The target is 3-oxoacyl-(acyl-carrier-protein) reductase FabG, from the Bacteroidota/Chlorobiota group.

Target sequence: MNVININLGGTFRAIRSVLPFMYKKGFGRIINFSSIVAQKGVIGTSAYAASKSALWGMTKAIAAENAQKGITINNINLGYMNAGMTLNEVPENLREEIIKQNPSKKLGDLENVYKTVKYLMDTEYINGTSIDLNGGLL

Starting nanobody, numbered sequentially along the chain: QVQLQESGGGLVQAGGSLRLSCAASGSNFSERIAGWYRQAPGKQREFVAISIGTWAGEAGSVKGRFTISRDNAKNTVYLQMNSLEPEDTAVYYCNVLQGASSYWGQGTQVTVSA

Predicted structure:
Amino acid sequence: MNVININLGGTFRAIRSVLPFMYKKGFGRIINFSSIVAQKGVIGTSAYAASKSALWGMTKAIAAENAQKGITINNINLGYMNAGMTLNEVPENLREEIIKQNPSKKLGDLENVYKTVKYLMDTEYINGTSIDLNGGLL
Amino acid sequence: QVQLQESGGGLVQAGGSLRLSCAASGSNFSERIAGWYRQAPGKQREFVAISIGTWAGEAGSVKGRFTISRDNAKNTVYLQMNSLEPEDTAVYYCNVLQGASSYWGQGTQVTVSA
């Protein structure tokens, strides 16, 4: 039973597969992720912006369609995190440039992802929005 | 409700290894966020590792030495701790998020002697 759905990449197909269970339950929380760091490395600023925009449009539509059914859907747009994927998949010289580019001059703490997910799950009036968890990165 | 059972702690010498386990009651573990935190004496609880769906990551302070993994069929999350240092001495807590609720284990003591 999928009362909670967390999607990396936030595909419409994945969301469509869980909605029937949430309809039956009268409750659901969908949280989609985008990330500037993919399994093959950094996807670049324009690709990151494009993925955020695509998630945002889809999310607003689904939120509006399901608002009266106890279902919320929101996005978290991840920047550079101080975690294994960023540290393992990014060459050291590029890591220095990444930190320099980041307005906060830091990599994000992975615990901030946990806190943000919990915040979205706890707060039913937040629906159809996107949260940039990226230290001010564009 | 989710009940969490931690195991695998103990006393180990510096440079040694331990594997912590946290078994969660119920089903649908693959949908849950699970993680590990630790609290050393006199310090605030700090983040160690998290597993979100197929994503996993460890805090920078333990990266390269600790690895989180999960077995969804057994509803269990693991923390493999290698190259242990005295600074790793703490009570380690498992955390699972189910619905809007956060569940914590009772903690397992890890003590690393010089």

Every structure here, and every gain, loss or neutral effect, is a computational estimate rather than a measurement.

## Round 1

Q: The binder's Glu31, in CDR1, rests against target Asn2, and Gly99, in CDR3, grazes target Ile4 and Met121. What do Glu31Leu and Gly99Phe do together?

A: They are predicted to be tolerated, with no clear gain, so the starting design remains the baseline. Leu31 makes no lasting contact, while Phe99 meets target Val3. One contact may compensate for the other.

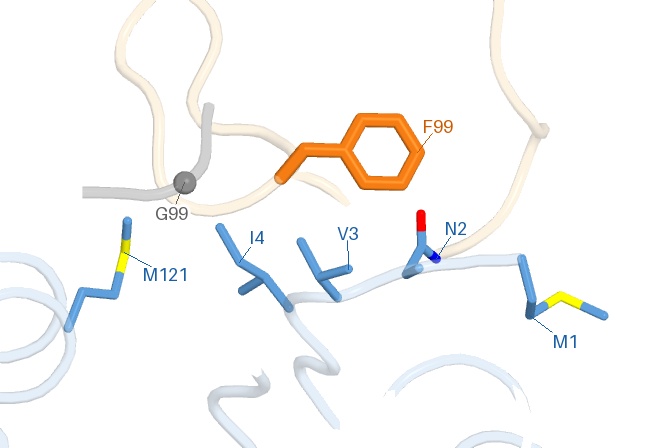
Gly99Phe near target Met1, Asn2, Val3, Ile4 and Met121, with the old residue gray, the new one orange and the target's residues blue. In every panel, a dashed line is a polar contact in that particular model; only those that persist from model to model count as bonds in the text.

## Round 2

Q: Ile52, in CDR2, lies against target Ile6. How does Ile52Asn fare?

A: It ranks lower and is dropped. No reliable binding arrangement emerges, probably because a polar amide is a poor partner for the target's isoleucine.

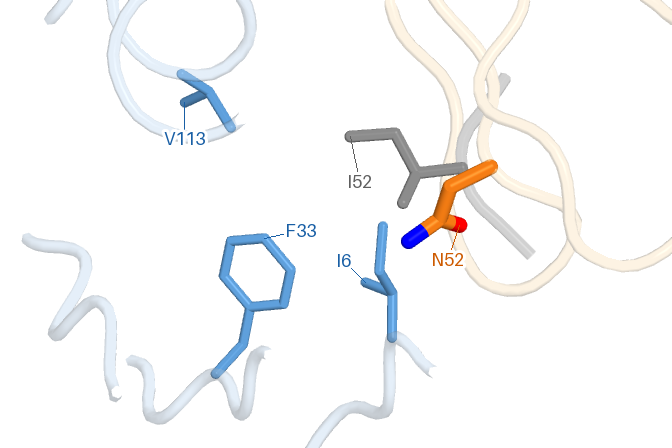
Ile52Asn with target Ile6, Phe33 and Val113.

## Round 3

Q: Arg32, in CDR1, has no consistent contact with the target. What follows from Arg32Met?

A: The ranking is essentially unchanged, and the baseline stands. Met32 also finds no regular partner, which may explain the neutrality. Binder Tyr37 gains contact with target Tyr114, while binder Asn28, Leu97 and Ser102 lose their links to target Met1, Met121 and Tyr114, respectively.

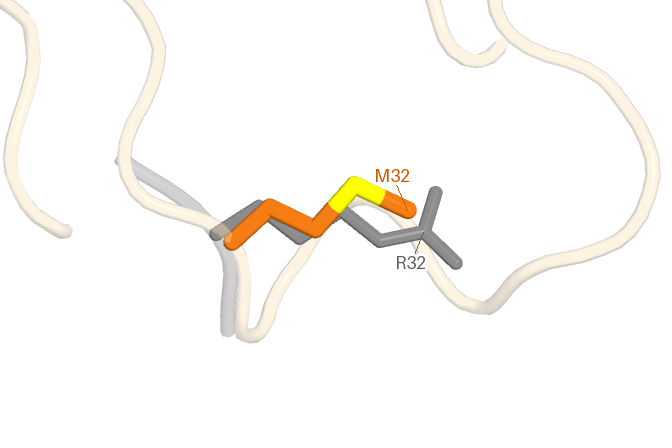
Arg32Met, with no target residue near enough to draw.

## Round 4

Q: Trp55, in CDR2, nestles against target Leu8, Leu78 and Met85. What is the effect of Trp55Asn?

A: Predicted affinity decreases, so Trp55 stays. The variant cannot be placed with confidence. A small polar side chain presumably cannot cover this hydrophobic patch as the indole ring does.

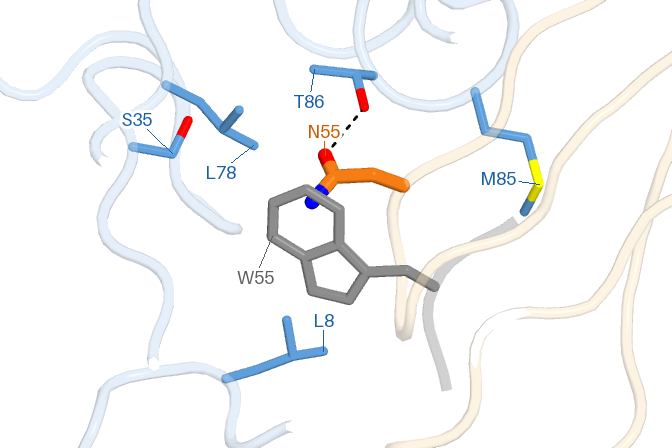
Trp55Asn with target Leu8, Ser35, Leu78, Met85 and Thr86.

## Round 5

Q: Ile50, in CDR2, contacts Leu110 and Tyr114 on a target helix. How does Ile50Ser compare?

A: It is superior by the score and enters the baseline. Ser50 keeps only the Leu110 contact. Binder Ala100 now touches target Asp122, and binder Asn28 stops leaning on target Met1. A smaller side chain may let the binder settle more comfortably, though the contacts do not clearly explain the gain.

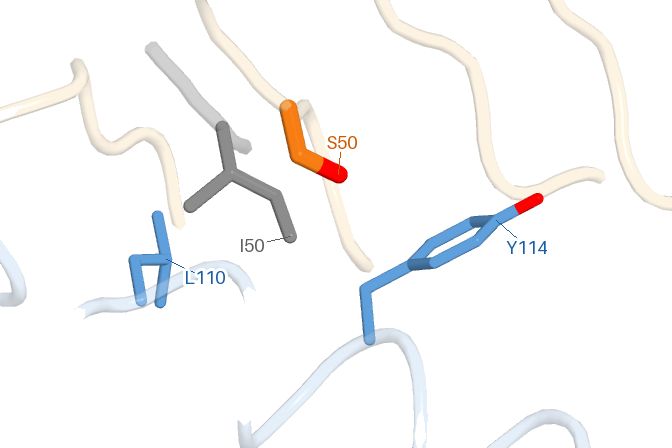
Ile50Ser with target Leu110 and Tyr114.

## Round 6

Q: In CDR3, Leu97 sits against target Tyr114 and Lys118, and Gly99 brushes target Met121. What happens with Leu97Phe plus Gly99Val?

A: The modelled interface deteriorates sharply, and the pair is discarded. No convincing complex is found. Both substitutions add bulk beside the target helix, so either could cause crowding.

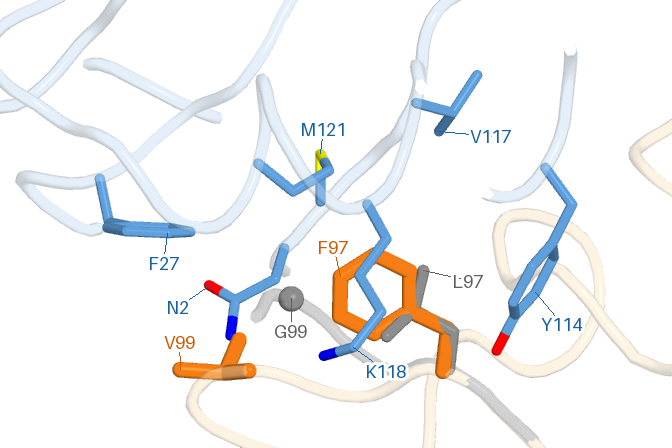
Leu97Phe and Gly99Val, overlaid on the baseline pose, with target Asn2, Phe27, Tyr114, Val117, Lys118 and Met121.

## Round 7

Q: What does Leu97Phe do alone, replacing the leucine that meets target Tyr114 and Lys118?

A: It ranks far lower, and Leu97 is retained. The binder again lacks a dependable placement, suggesting that a rigid aromatic ring fits poorly where leucine sits.

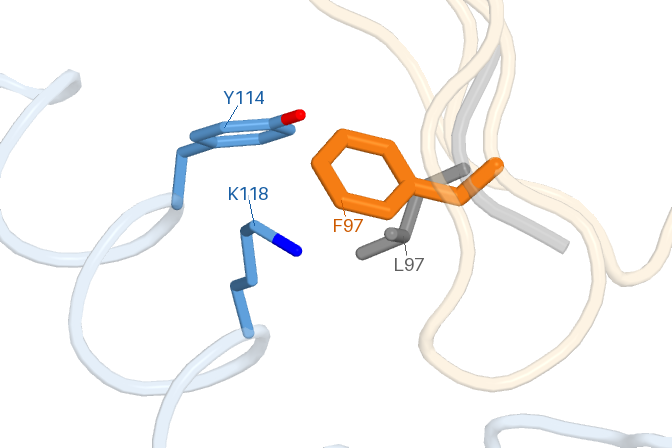
Leu97Phe, overlaid on the baseline pose, with target Tyr114 and Lys118.

## Round 8

Q: What does Gly99Val do alone, replacing the glycine that skims target Met121?

A: It is predicted to be highly damaging and is set aside. The binding arrangement becomes uncertain. The loop, as it stands, may struggle to accommodate a side chain that branches so close to the backbone.

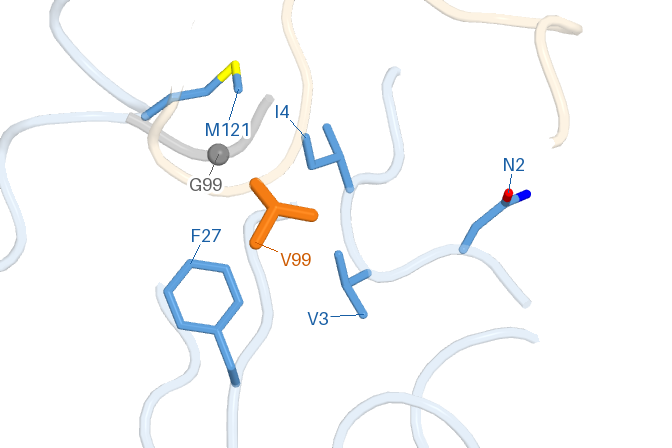
Gly99Val with target Asn2, Val3, Ile4, Phe27 and Met121.

## Round 9

Q: Binder Gly99 lightly touches target Met121. Its neighbour Ala100 contacts target Asp122 and forms a backbone hydrogen bond to target Lys118. What comes of Gly99Val with Ala100Gly?

A: The modelled interface improves, and both substitutions join the baseline. The binder shifts, bringing Val99 against target Phe27 and Met121, while the Gly100 backbone bonds to target Asp122. Binder Ile33 trades target Val117 for Met121, binder Gly35 and Phe47 engage target Tyr114, and binder Trp55 loses target Leu78.

Since valine alone ranks far lower, its benefit depends on its neighbour. Glycine's backbone freedom probably lets the loop present valine to the hydrophobic patch.

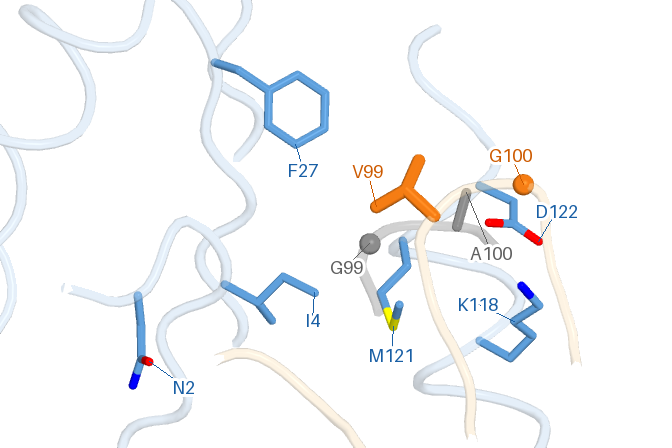
Gly99Val and Ala100Gly with target Asn2, Ile4, Phe27, Lys118, Met121 and Asp122.

## Round 10

Q: Gly53, in CDR2, just reaches target Ile6, and the binder's Gly100 backbone bonds to target Asp122. How do Gly53Ala and Gly100Ala fare?

A: The pair is far inferior by the score, so both glycines stay. Ala53 contacts target Ile6, Ala100 keeps the bond, and binder Leu97 gains target Met121. However, binder Ile52 loses target Val117, and binder Glu58 loses its backbone bond with target Gly84. Either added methyl group might strain its loop.

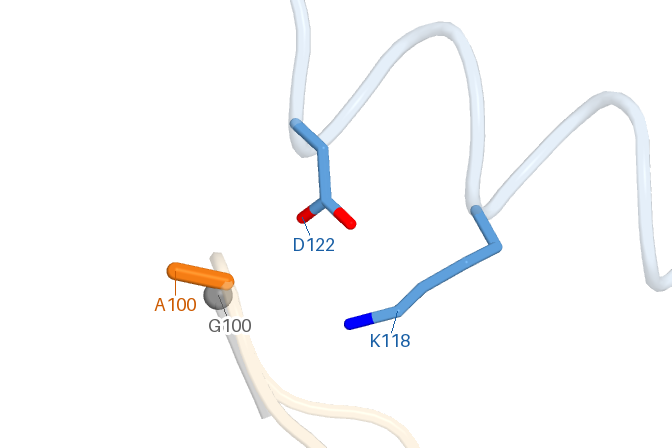
Gly100Ala with target Lys118 and Asp122.

## Round 11

Q: Ala34, in CDR1, grazes target Tyr114. What if Ala34Leu accompanies Gly100Ala, at the position bonded to target Asp122?

A: Predicted affinity decreases, and neither is kept. Leu34 still only grazes the tyrosine, and Ala100 preserves the bond. Binder Tyr37 and Leu97 gain target Tyr114 and Met121, respectively, while binder Glu31 and Ile52 lose target Val3 and Val117. Reduced flexibility beside Val99 is a plausible cause, though Leu34 may contribute.

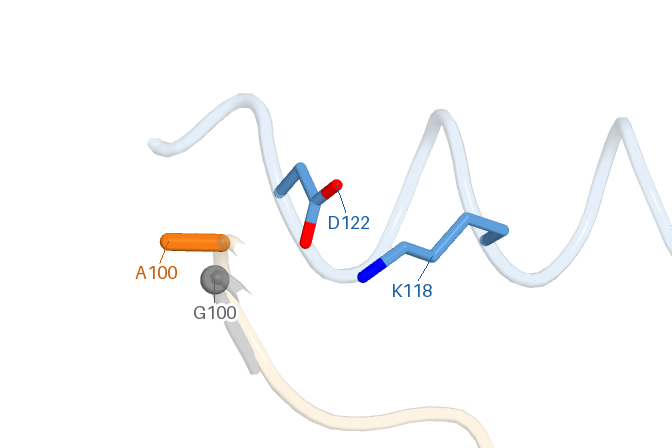
Gly100Ala beside target Lys118 and Asp122.

## Round 12

Q: With Val99 and Gly100 now in CDR3, Leu97 still contacts target Tyr114 and Lys118. How does Leu97Phe do in this setting?

A: It ranks far lower, leaving the baseline unchanged. Phe97 keeps both contacts and adds target Met121, but the binder shifts, and its Gln98 and Ser101 lose their backbone hydrogen bonds to target Lys118. The ring seems to win extra contact by displacing the loop.

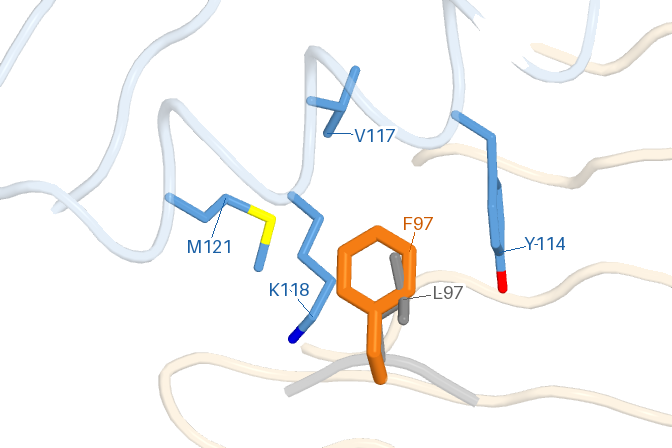
Leu97Phe with target Tyr114, Val117, Lys118 and Met121.

## Round 13

Q: Binder Ser50 now rests on target Tyr114, and Val99 on target Phe27 and Met121. What results from Ser50Asp with Val99Trp?

A: Predicted affinity decreases steeply, and the pair is rejected. No trustworthy placement emerges. Burying a charge at position 50 or overfilling the space at 99 could be responsible, but their effects are not separated.

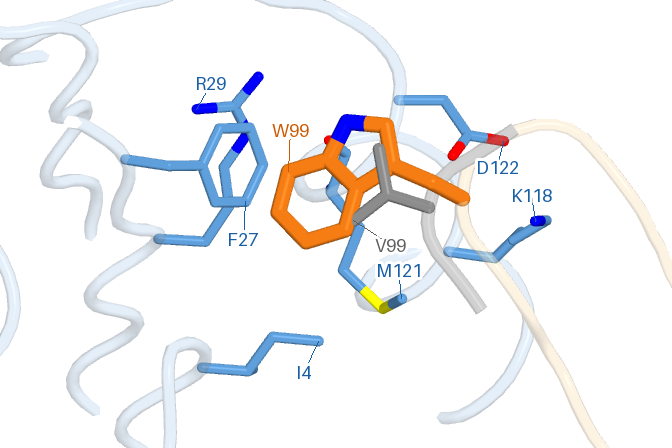
Val99Trp, overlaid on the baseline pose, with target Ile4, Phe27, Arg29, Lys118, Met121 and Asp122.

## Round 14

Q: Binder Glu31 now contacts target Met1, Asn2 and Val3, hydrogen-bonding to the Val3 backbone. Gly57, in CDR2, brushes target Leu110. What do Glu31Leu and Gly57Asp bring?

A: Together they are predicted to be advantageous and are carried forward. Leu31 has no lasting partner, but Asp57 hydrogen-bonds to the backbone of target Gly84 and Met85 and lies against Gly84 and Leu110. Binder Trp55 gains target Phe33, while binder Ser50 loses target Tyr114.

A carboxylate suits the exposed backbone NH groups at the start of a helix. That could explain the gain, although neither substitution is tested alone.

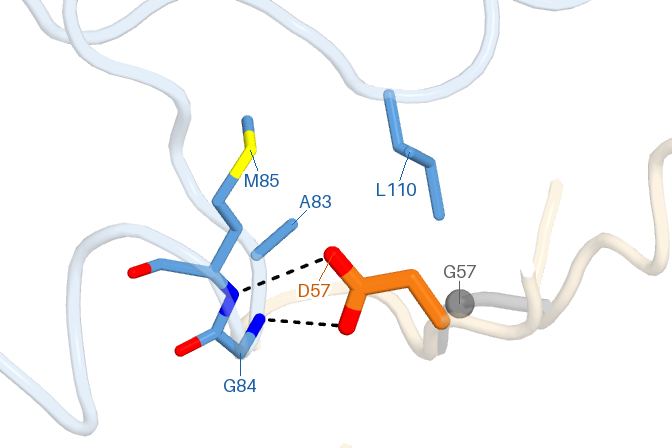
Gly57Asp with target Ala83, Gly84, Met85 and Leu110.

## Round 15

Q: In CDR3, Asn95 lies against target Tyr114, hydrogen-bonding through both side chain and backbone, and Ser102 skims target Lys118. How do Asn95Glu and Ser102Arg compare?

A: The modelled interface deteriorates severely, so the baseline holds. The variant has no well-defined binding arrangement. The longer, charged glutamate may disrupt bonding to the tyrosine, and arginine may be repelled by the lysine.

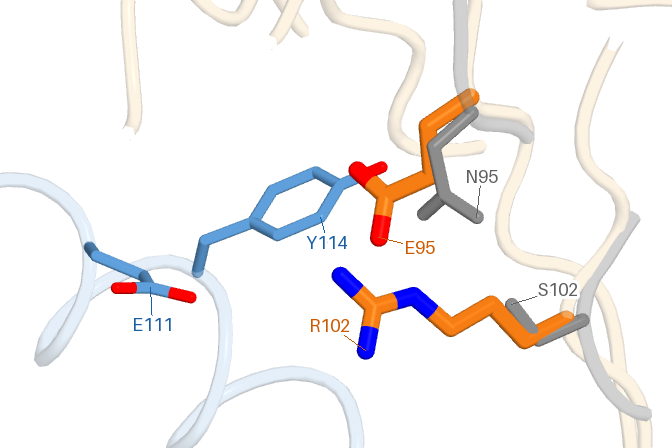
Asn95Glu and Ser102Arg, overlaid on the baseline pose, with target Glu111 and Tyr114.

## Round 16

Q: Binder Val99 contacts target Phe27 and Met121. What is the effect of Val99Gly?

A: It is far inferior by the score, and valine stays. The binder's position becomes uncertain, probably because a hydrophobic anchor is gone and consecutive glycines leave the loop too mobile.

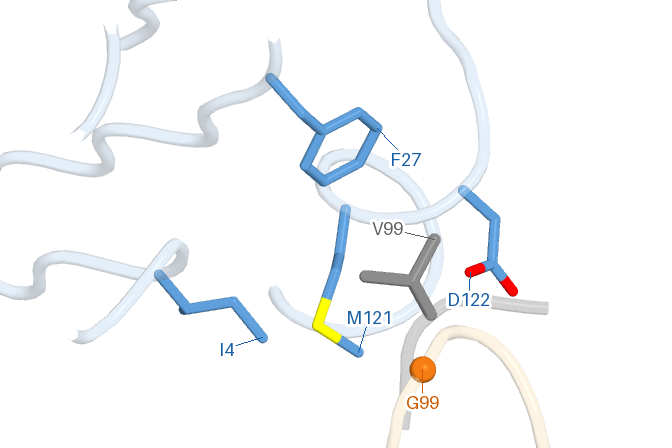
Val99Gly, overlaid on the baseline pose, with target Ile4, Phe27, Met121 and Asp122.

## Round 17

Q: Binder Arg32 now touches and hydrogen-bonds to target Asn2, while the Gly100 backbone bonds to target Asp122. What follows from Arg32Ile with Gly100Ile?

A: The pair is predicted to be very damaging and is not adopted. No credible complex results. Isoleucine cannot replace arginine's side-chain hydrogen bond, and at position 100 it may restrict the loop. Either could account for the loss.

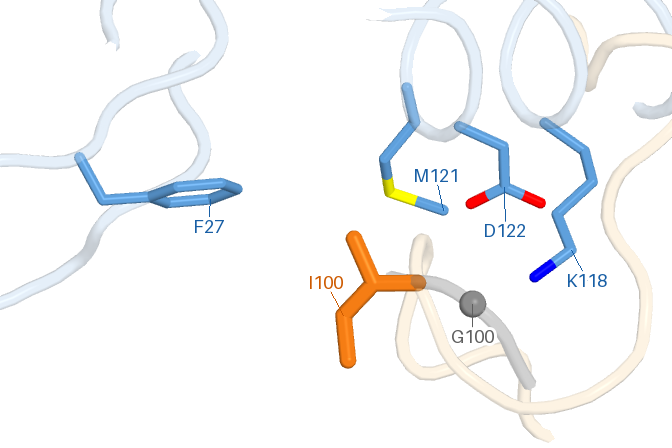
Gly100Ile, overlaid on the baseline pose, with target Phe27, Lys118, Met121 and Asp122.

## Round 18

Q: In CDR1, Arg32 bonds to target Asn2, and Ala34 lightly touches target Tyr114. How do Arg32Met and Ala34Leu fare?

A: They rank far lower and are dropped. The binder cannot be reliably positioned. Arg32Met is neutral in round 3, where arginine has no partner, but here it would remove a hydrogen bond. Crowding by Leu34 is also possible.

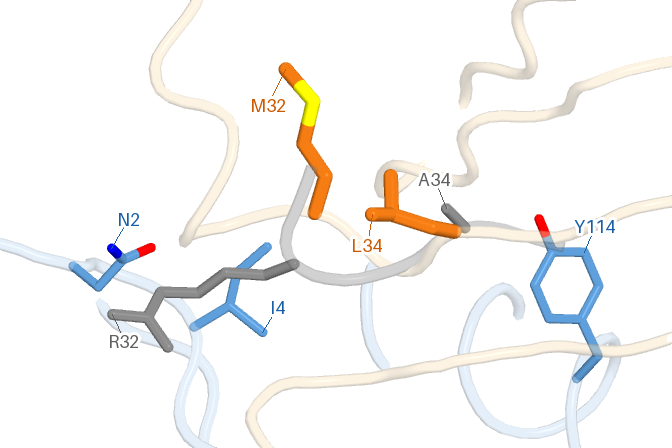
Arg32Met and Ala34Leu, overlaid on the baseline pose, with target Asn2, Ile4 and Tyr114.

## What the predictions favor

The best design is the baseline from round 14. It carries Glu31Leu, Ile50Ser, Gly57Asp, Gly99Val and Ala100Gly, and ranks far higher than the start, with a confidently predicted interface.

Final sequence: QVQLQESGGGLVQAGGSLRLSCAASGSNFSLRIAGWYRQAPGKQREFVASSIGTWADEAGSVKGRFTISRDNAKNTVYLQMNSLEPEDTAVYYCNVLQVGSSYWGQGTQVTVSA

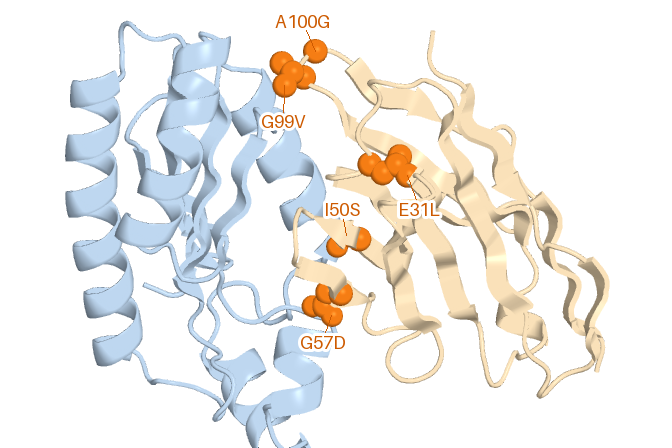
The final complex, with the target pale blue, the binder pale orange and the side chains that differ from the start as orange spheres.

The predictions favor a binder that surrounds target Tyr114, using hydrophobic Ile33, Phe47, Ile52 and Leu97, with hydrogen bonds from Asn95 and the Gly35 backbone. They also favor a large aromatic at binder position 55 for the patch around target Leu8, Leu78 and Met85, and a small serine at 50. Valine at 99 suits target Phe27 and Met121 when flexible glycine follows it at 100.

Polar contacts complete the modelled interface. Binder Asp57 bonds to the backbone of target Gly84 and Met85, binder Arg32 to target Asn2, and binder Tyr37 to target Glu111, while the CDR3 backbone holds target Lys118 and Asp122.

The predictions disfavor asparagine at binder positions 52 and 55, phenylalanine at 97, and splitting the Val99–Gly100 pair. Less certainly, since they appear only in paired substitutions, they also argue against added bulk at 34 or 53, tryptophan at 99, new charges at 50, 95 or 102, and replacing Arg32 once it has a partner.